Researcher: The target is a nucleic acid-binding protein from Spirosomataceae, possibly a single domain: MILIDTSILIEYFRKQHKNKTLLFKLFSENESLAISVITKYELLIGSNQQQDLFWEFLLQQLTVISLDEAIIDETISIKKELKVKNNEIGLANMIIAAKARFNDFELATLNINHFNKVNRLRIVRI

The starting nanobody, numbered sequentially, is: DVQLQESGGGLVQAGGSLRLSCAASGSIDDLDMMGWWRQAPGKEREFVARIVNGRHTLLADSVKGRFTISIDSAENTLALQMNRLKPEDTAVYYCFAMGDDLYWGQGTQVTVSS

The two are predicted to dock like this:
């Protein structure tokens, strides 16, 4: 299972040539891709009525993974690990990293510099 | 701008076959990804099959070995061959495409009687 973050989906939305995006490559190589429910929130909170239709159709092609207490506990662990090293990433990214690490998913992202700070996280080589 | 129109739905007995077609108003060879999803009454939309770049096919586990997805460039259509149909395959089937935008059709009803 490959978990993708918001950066992958935003690239697909913004690029003129959709077949040059990481999302397109990942779909061509995988039966299904997953996102966190937090990623759904991030996409839809900033979208207008036309963009809502785009995102809702695209999200139906993805597996949306819910957030539970186990993932929150893993997020807290990541926060404490990063604080010890004086590293910080945003809460949404920590939740996404926690989902990937807890479930042993590979993470696909354009924000490699943020996620490289998280120990025991498998990032897709693209 | 692309418009998609499904056809080939209908009523069939369990074990039977149907072939769905999806006609596109533009060249389907220029669409990056095409596929089928379905929705039974009162249920969530379900992925069925997709084809990427006209060659890389993926099917849902529930239809593997029974359904085949293909593109007919000469007819400018996407096809879904459905064999060994089961009552649980009863749904409205929608064609979709990803290109410069997201497109989907109006749907075609498939009903499989026991």
């Amino acid at each position: 299972m490959i978990l993708i973050d918001t950066s992958i989906l935003i690239e697909y939305f913004r690029k003129q040539h959709k077949n040059k995006t990481l999302l397109f490559k990942l779909f061509s190589e995988n039966e299904s891709l997953a996102i966190s429910v937090i990623t759904k929130y991030e996409l839809l909170i900033g979208s207008n009525q036309q963009q809502d239709l785009f995102w809702e159709f695209l999200l139906q092609q993805l597996t949306v993974i819910s957030l539970d207490e186990a993932i929150i506990d893993e997020t807290i662990s990541i926060k404490k690990e990063l604080k010890v090293k004086n590293n910080e990433i945003g809460l949404a990214n920590m939740i996404i990293a926690a989902k990937a690490r807890f479930n042993d998913f590979e993470l696909a992202t354009l924000n490699i510099n943020h996620f490289n700070k998280v120990n025991r996280l498998r990032i897709v080589r693209i | 701008d692309v418009q998609l129109q499904e056809s080939g739905g209908g009523l069939v007995q369990a074990g039977g076959s149907l072939r769905l077609s999806c006609a596109a108003s533009g060249s389907i060879d220029d669409l990056d990804m095409m596929g089928w999803w379905r929705q039974a009454p009162g249920k969530e939309r379900e992925f069925v099959a997709r084809i990427v770049n006209g060659r890389h096919t993926l099917l849902a586990d529930s239809v593997k070995g029974r359904f085949t997805i293909s593109i007919d460039s000469a007819e400018n259509t996407l096809a879904l061959q459905m064999n060994r149909l089961k009552p649980e395959d009863t749904a409205v089937y929608y064609c979709f495409a990803m290109g410069d935008d997201l497109y989907w059709g109006q749907g075609t009803q498939v009903t499989v009687s026991s």

Modeller: No binder here has been made or tested; all structures and binding effects are predictions.

Researcher: Could the binder edits L102N and Y103V weaken the interaction with the target?

Modeller: Unlikely; they should strengthen it greatly, and both carry forward. The starting design has no reliable placement. Now N102 in CDR3 hydrogen-bonds to target Y12 and rests against Y12 and F57, while V103 grazes F57. An amide may suit the tyrosine's hydroxyl, though this pair cannot show which edit matters.

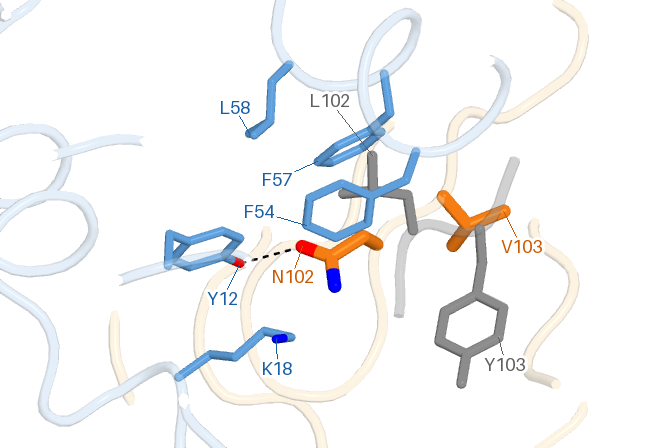
L102N and Y103V near target Y12 and F57, with old side chains gray, new ones orange and target residues blue. Only one of the repeated predictions is pictured each time, with dashes for its possible hydrogen bonds; the text follows the consensus of the predictions, so the two can differ.

Researcher: Does the binder bind better with G99L and V103P?

Modeller: No, it is predicted to bind far worse. G99's backbone hydrogen bond to target Y12 gives way to no convincing pose at all. Replacing flexible glycine and adding rigid proline may distort CDR3.

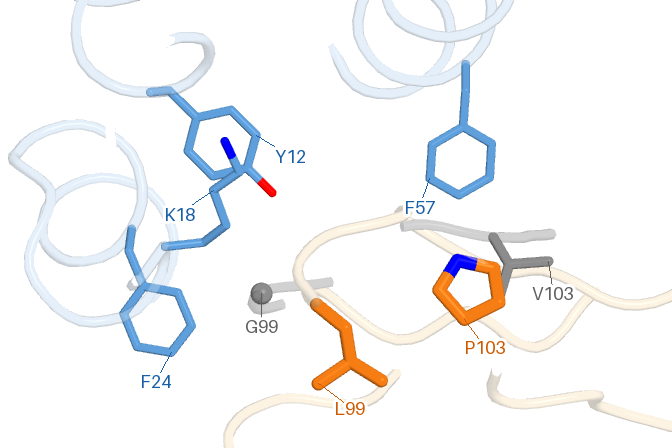
G99L and V103P near target Y12, F24 and F57.

Researcher: What happens to affinity with D32W and L58D in the binder?

Modeller: Predicted affinity falls sharply. In CDR1, W32 reaches target Y12, F24 and F27 but loses aspartate's hydrogen bond to N19. In CDR2, D58 only brushes target N30, where leucine packed. Binder M33 also leaves target F24 and S28, so the new aromatic contacts may come at a cost.

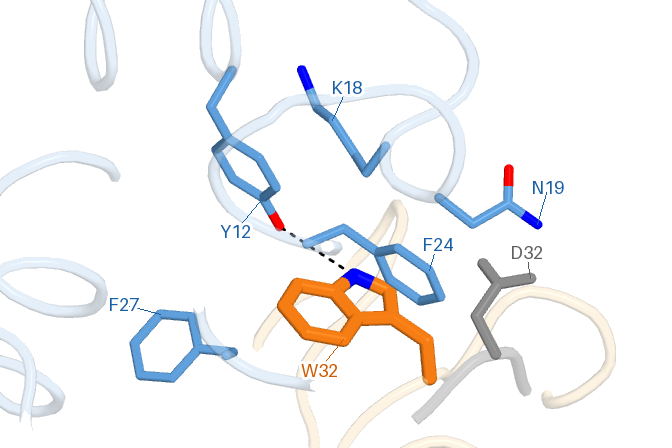
D32W near target Y12, N19, F24 and F27.

Researcher: Would M33F and M98P hurt the binder's grip?

Modeller: Yes, they should weaken it severely, leaving no dependable pose. M33 lies against target F24, F27 and S28, and M98 against Y12, L23, F27 and F57. Flexible methionines probably fit this largely aromatic surface better than rigid rings.

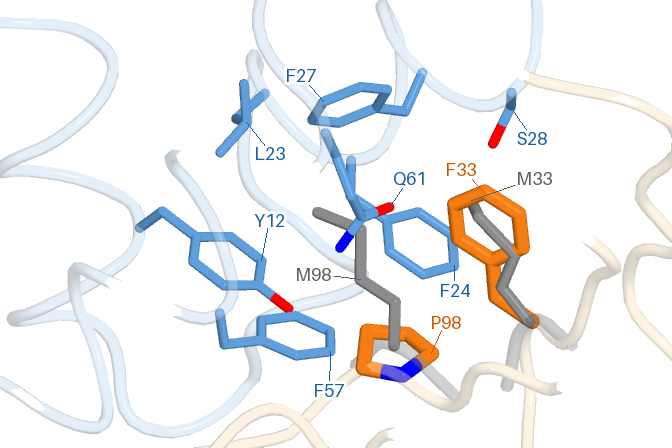
M33F and M98P, overlaid on the earlier pose, near target Y12, F24, F27 and F57.

Researcher: Assess whether R50D and N102V damage binding.

Modeller: They do; predicted binding suffers badly and the placement becomes uncertain. R50 in CDR2 hydrogen-bonds to the backbone of target F27 and N30. Aspartate cannot donate those bonds, nor can valine replace N102's bond to target Y12.

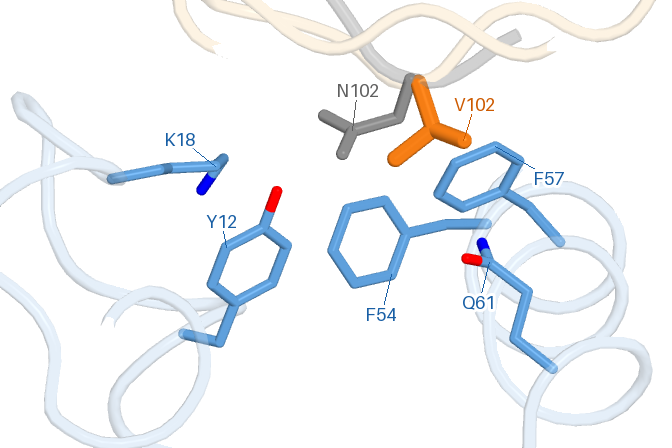
N102V, overlaid on the earlier pose, near target Y12 and F57.

Researcher: Is the variant with H56T and T57I predicted to bind more strongly?

Modeller: Yes, it appears to, and it becomes the best design so far. H56 only grazes target S28, and neither new CDR2 residue makes a lasting contact, so the contacts don't explain the gain.

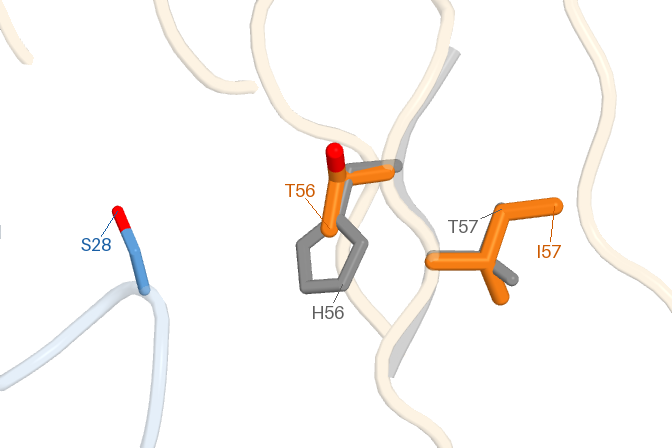
H56T and T57I near target S28.

Researcher: Could D101R weaken the interaction?

Modeller: Unlikely; it should stay similar, and D101 remains. Neither side chain at this CDR3 position engages the target steadily, which may be why reversing the charge matters little.

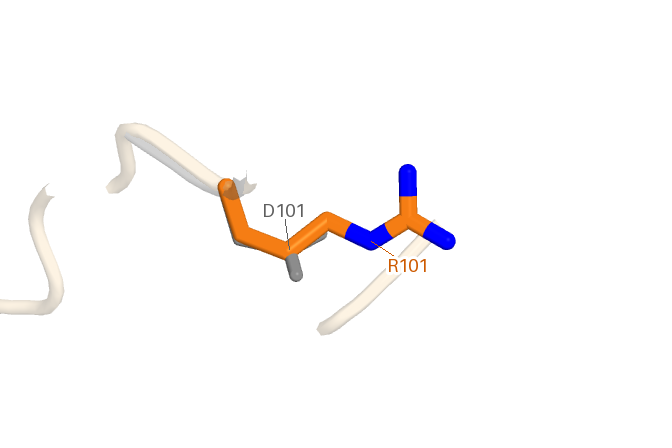
D101R, with no target residue close enough to draw.

Researcher: Does the binder bind better with V103Y?

Modeller: No, restoring tyrosine is predicted to be far worse. Both residues just skim target F57, but binder R45, D61 and M98 lose contacts with target Q60, E31 and L23, respectively. The bulky ring may shift how the binder sits, suggesting that removing it contributed to the first gain.

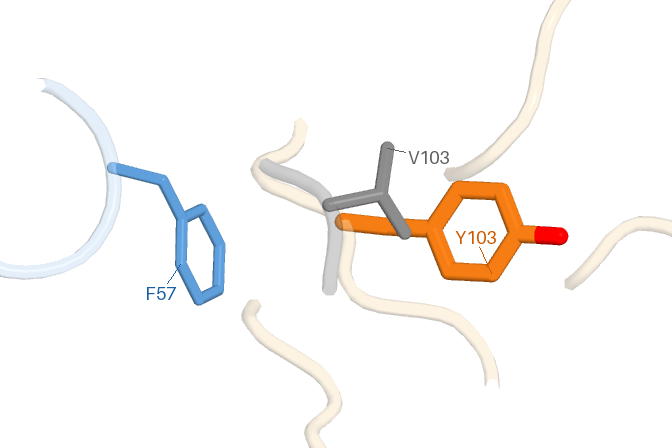
V103Y beside target F57.

Researcher: What happens to affinity when L58V is introduced into the binder?

Modeller: Predicted affinity rises, making this the best design so far. Leucine lies against target N30, whereas valine meets S28 and E31. Binder W37 and N53 gain hydrogen bonds to target Q61 and the N19 backbone, and V52 reaches F27. The shorter side chain may let the binder settle differently, although some contacts go, including D32's bond to target N19.

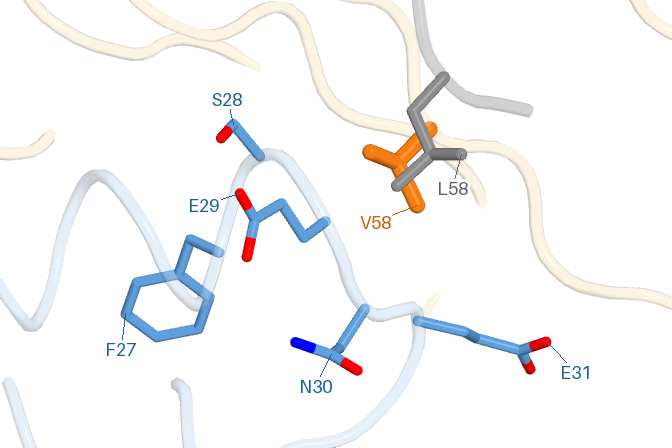
Binder L58V near target S28, N30 and E31.

Researcher: Would R50V and G99F hurt the grip?

Modeller: Yes, the expected weakening is large. R50's bonds to the backbone of target F27, N30 and E31 vanish, and the binder adopts another pose, with V50 against target I72 and F99's backbone bonded to K79. Losing arginine may remove an anchor, or phenylalanine may crowd the original site.

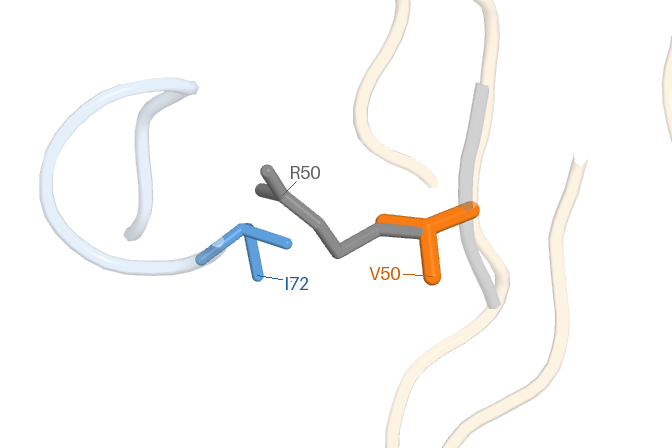
R50V near target I72, with the old binder overlaid on the new pose.

Researcher: Assess whether R55E damages binding.

Modeller: It doesn't; predicted binding is stable, and R55 stays. This CDR2 position has no persistent target contact with either charge.

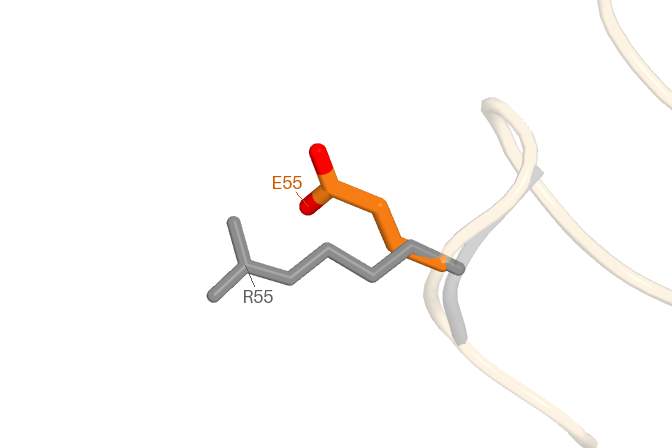
R55E, with no target residue within drawing range.

Researcher: Is the variant with T56P and V103Y predicted to bind more strongly?

Modeller: No, it appears to bind much more weakly. P56 keeps threonine's contact with target S28, and Y103 still only brushes F57. Binder D32 and D100 gain hydrogen bonds, but V52 and N53 lose hold of target F27 and N19. Tyrosine is unfavorable alone, so proline need not be responsible.

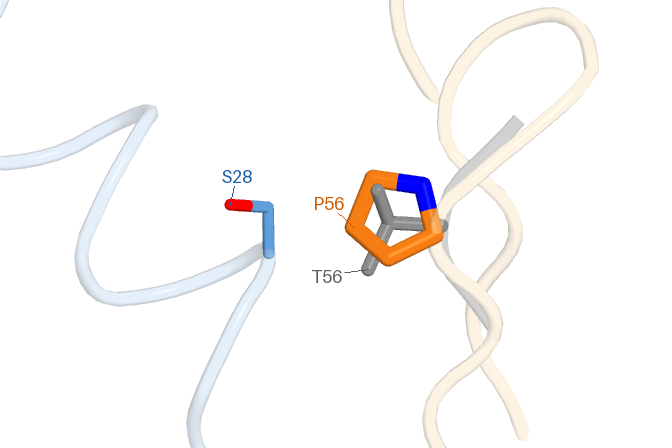
T56P beside target S28.

Researcher: Could D32M and R50G weaken the interaction?

Modeller: Yes, they likely weaken it greatly, and no credible pose remains. D32 sits against target N19 and F24, while R50 bonds to the target backbone. Glycine has no side chain to supply those bonds, though methionine may contribute to the loss.

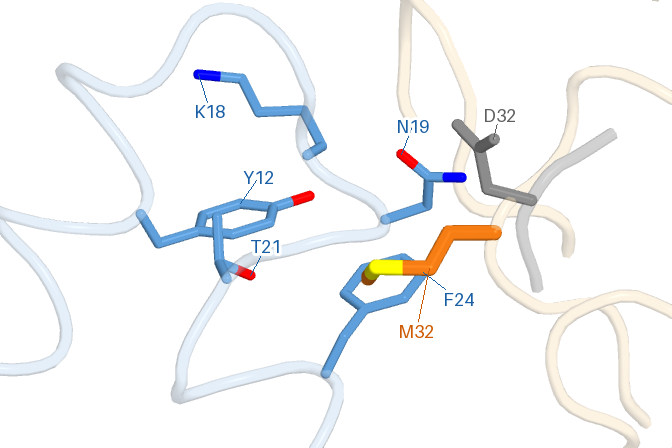
D32M, overlaid on the earlier pose, near target N19 and F24.

Researcher: Does the binder bind better with D100E and V103E?

Modeller: No, about the same is predicted, so neither is kept. E100 adds a faint touch on target H17 to those on Q16 and K18, and E103 skims F57 as valine does. Position 103 apparently need not be hydrophobic.

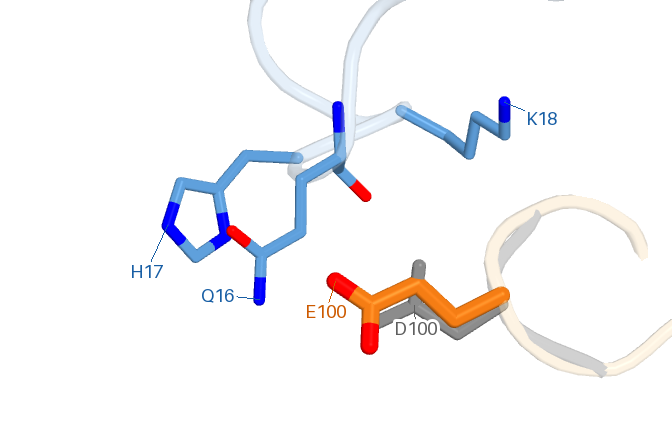
D100E near target Q16, H17 and K18.

Researcher: What happens to affinity with R50L and N102S?

Modeller: Computed affinity drops steeply, with no trustworthy placement. Leucine could cover target F27 but cannot make arginine's backbone bonds, and serine offers less surface to target F57 than asparagine.

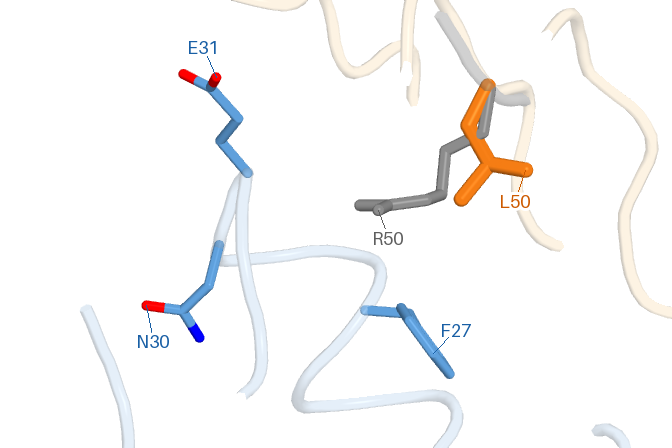
R50L, overlaid on the earlier pose, near target F27, N30 and E31.

Researcher: Would N102G and V103Y hurt the grip?

Modeller: Yes, they should weaken it. Position 102 goes from resting on target F57 to grazing it, as 103 still does. Binder F96 reaches F57, but M98 leaves target F27 and Q61, and W104 leaves Q61. The tyrosine prevents a separate judgment of glycine.

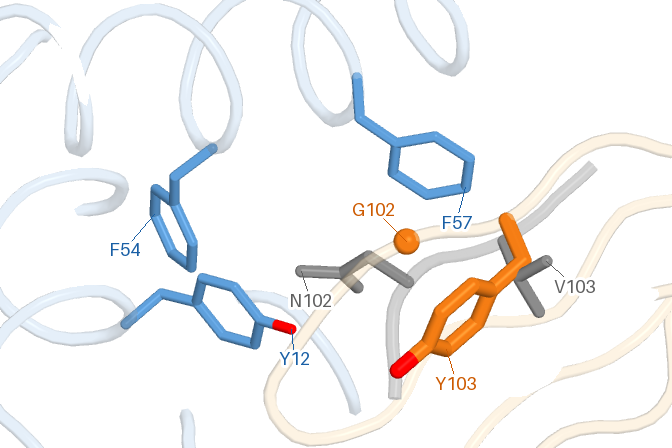
N102G and V103Y near target Y12, F54 and F57.

Researcher: Assess whether F96W and N102M damage binding.

Modeller: They do; modelled binding suffers heavily. Both enlarge CDR3's footprint, with W96 adding target F57 to Q61 and M102 adding F54 to F57. Yet binder W37 and N53 lose their hydrogen bonds, and V58 leaves target S28. Extra bulk here may displace the rest of the interface.

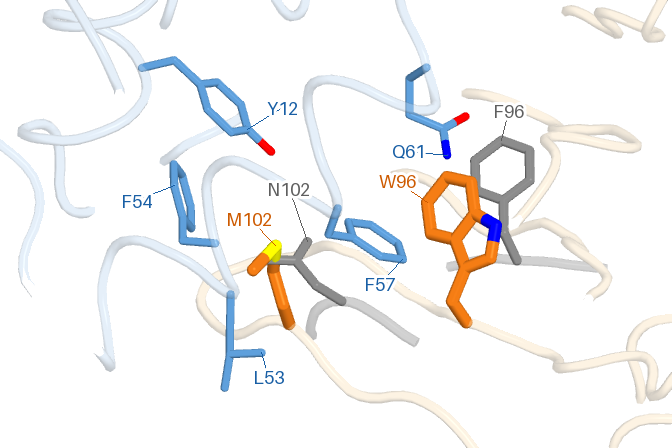
F96W and N102M near target F54, F57 and Q61.

Researcher: Is the variant with R50K and G99A predicted to bind more strongly?

Modeller: No, it appears far weaker. Lysine keeps the backbone bonds to target F27 and N30 but loses the E31 bond and the packing against F27. A99 touches the target as lightly as glycine. Some earlier contacts return, while binder V52, N53 and T56 lose theirs. Arginine's broad, branched tip may matter beyond its charge, though alanine could also strain CDR3.

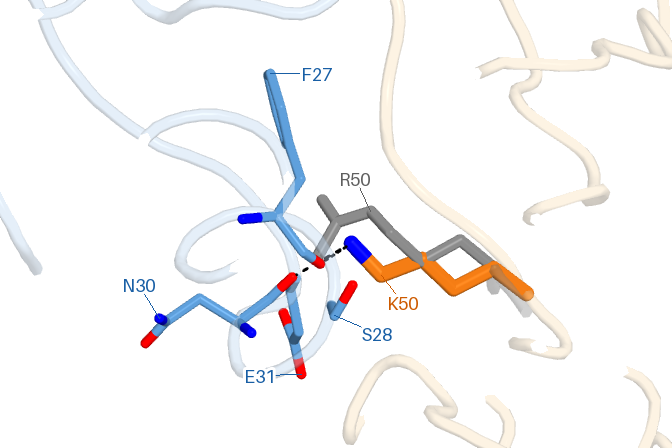
R50K near target F27, N30 and E31.

Researcher: Which design is best overall?

Modeller: The one carrying H56T, T57I, L58V, L102N and Y103V, with a confident interface and far better predicted binding than the start: DVQLQESGGGLVQAGGSLRLSCAASGSIDDLDMMGWWRQAPGKEREFVARIVNGRTIVLADSVKGRFTISIDSAENTLALQMNRLKPEDTAVYYCFAMGDDNVWGQGTQVTVSS

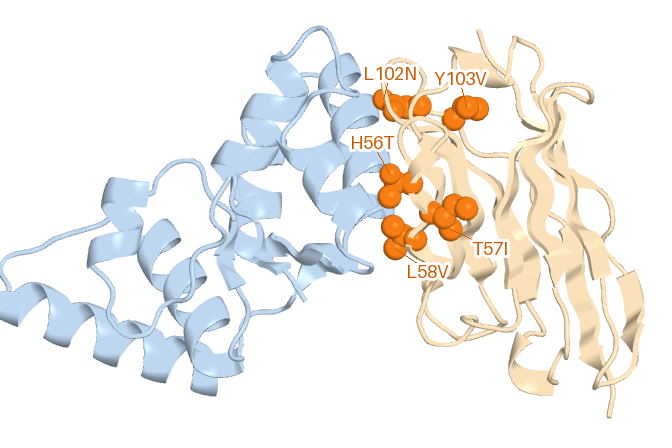
The final complex, with the target pale blue, the binder pale orange and changed side chains as orange spheres.

Researcher: What does this target want from a binder?

Modeller: The predictions favor flexible hydrophobic side chains against its aromatic helical surface: binder M33 on target F24 and F27, and M98 on Y12, F27, F57 and L58. Around these, they favor hydrogen bonds from binder R50 to the backbone of target F27, N30 and E31, from N53 to the N19 backbone, and from framework W37 and W104 to Q61 and Q60. Compact residues suit the edges, with binder V58 by target S28 and E31, and N102 by F57.

Binder positions 55 and 101 tolerate charge reversal, and 103 appears to accept valine or glutamate. Tyrosine at 103 is the clearest thing to avoid. The predictions also disfavor replacing R50 or G99 and enlarging 32, 96 or 102, although those edits all come in pairs, so their individual costs remain uncertain.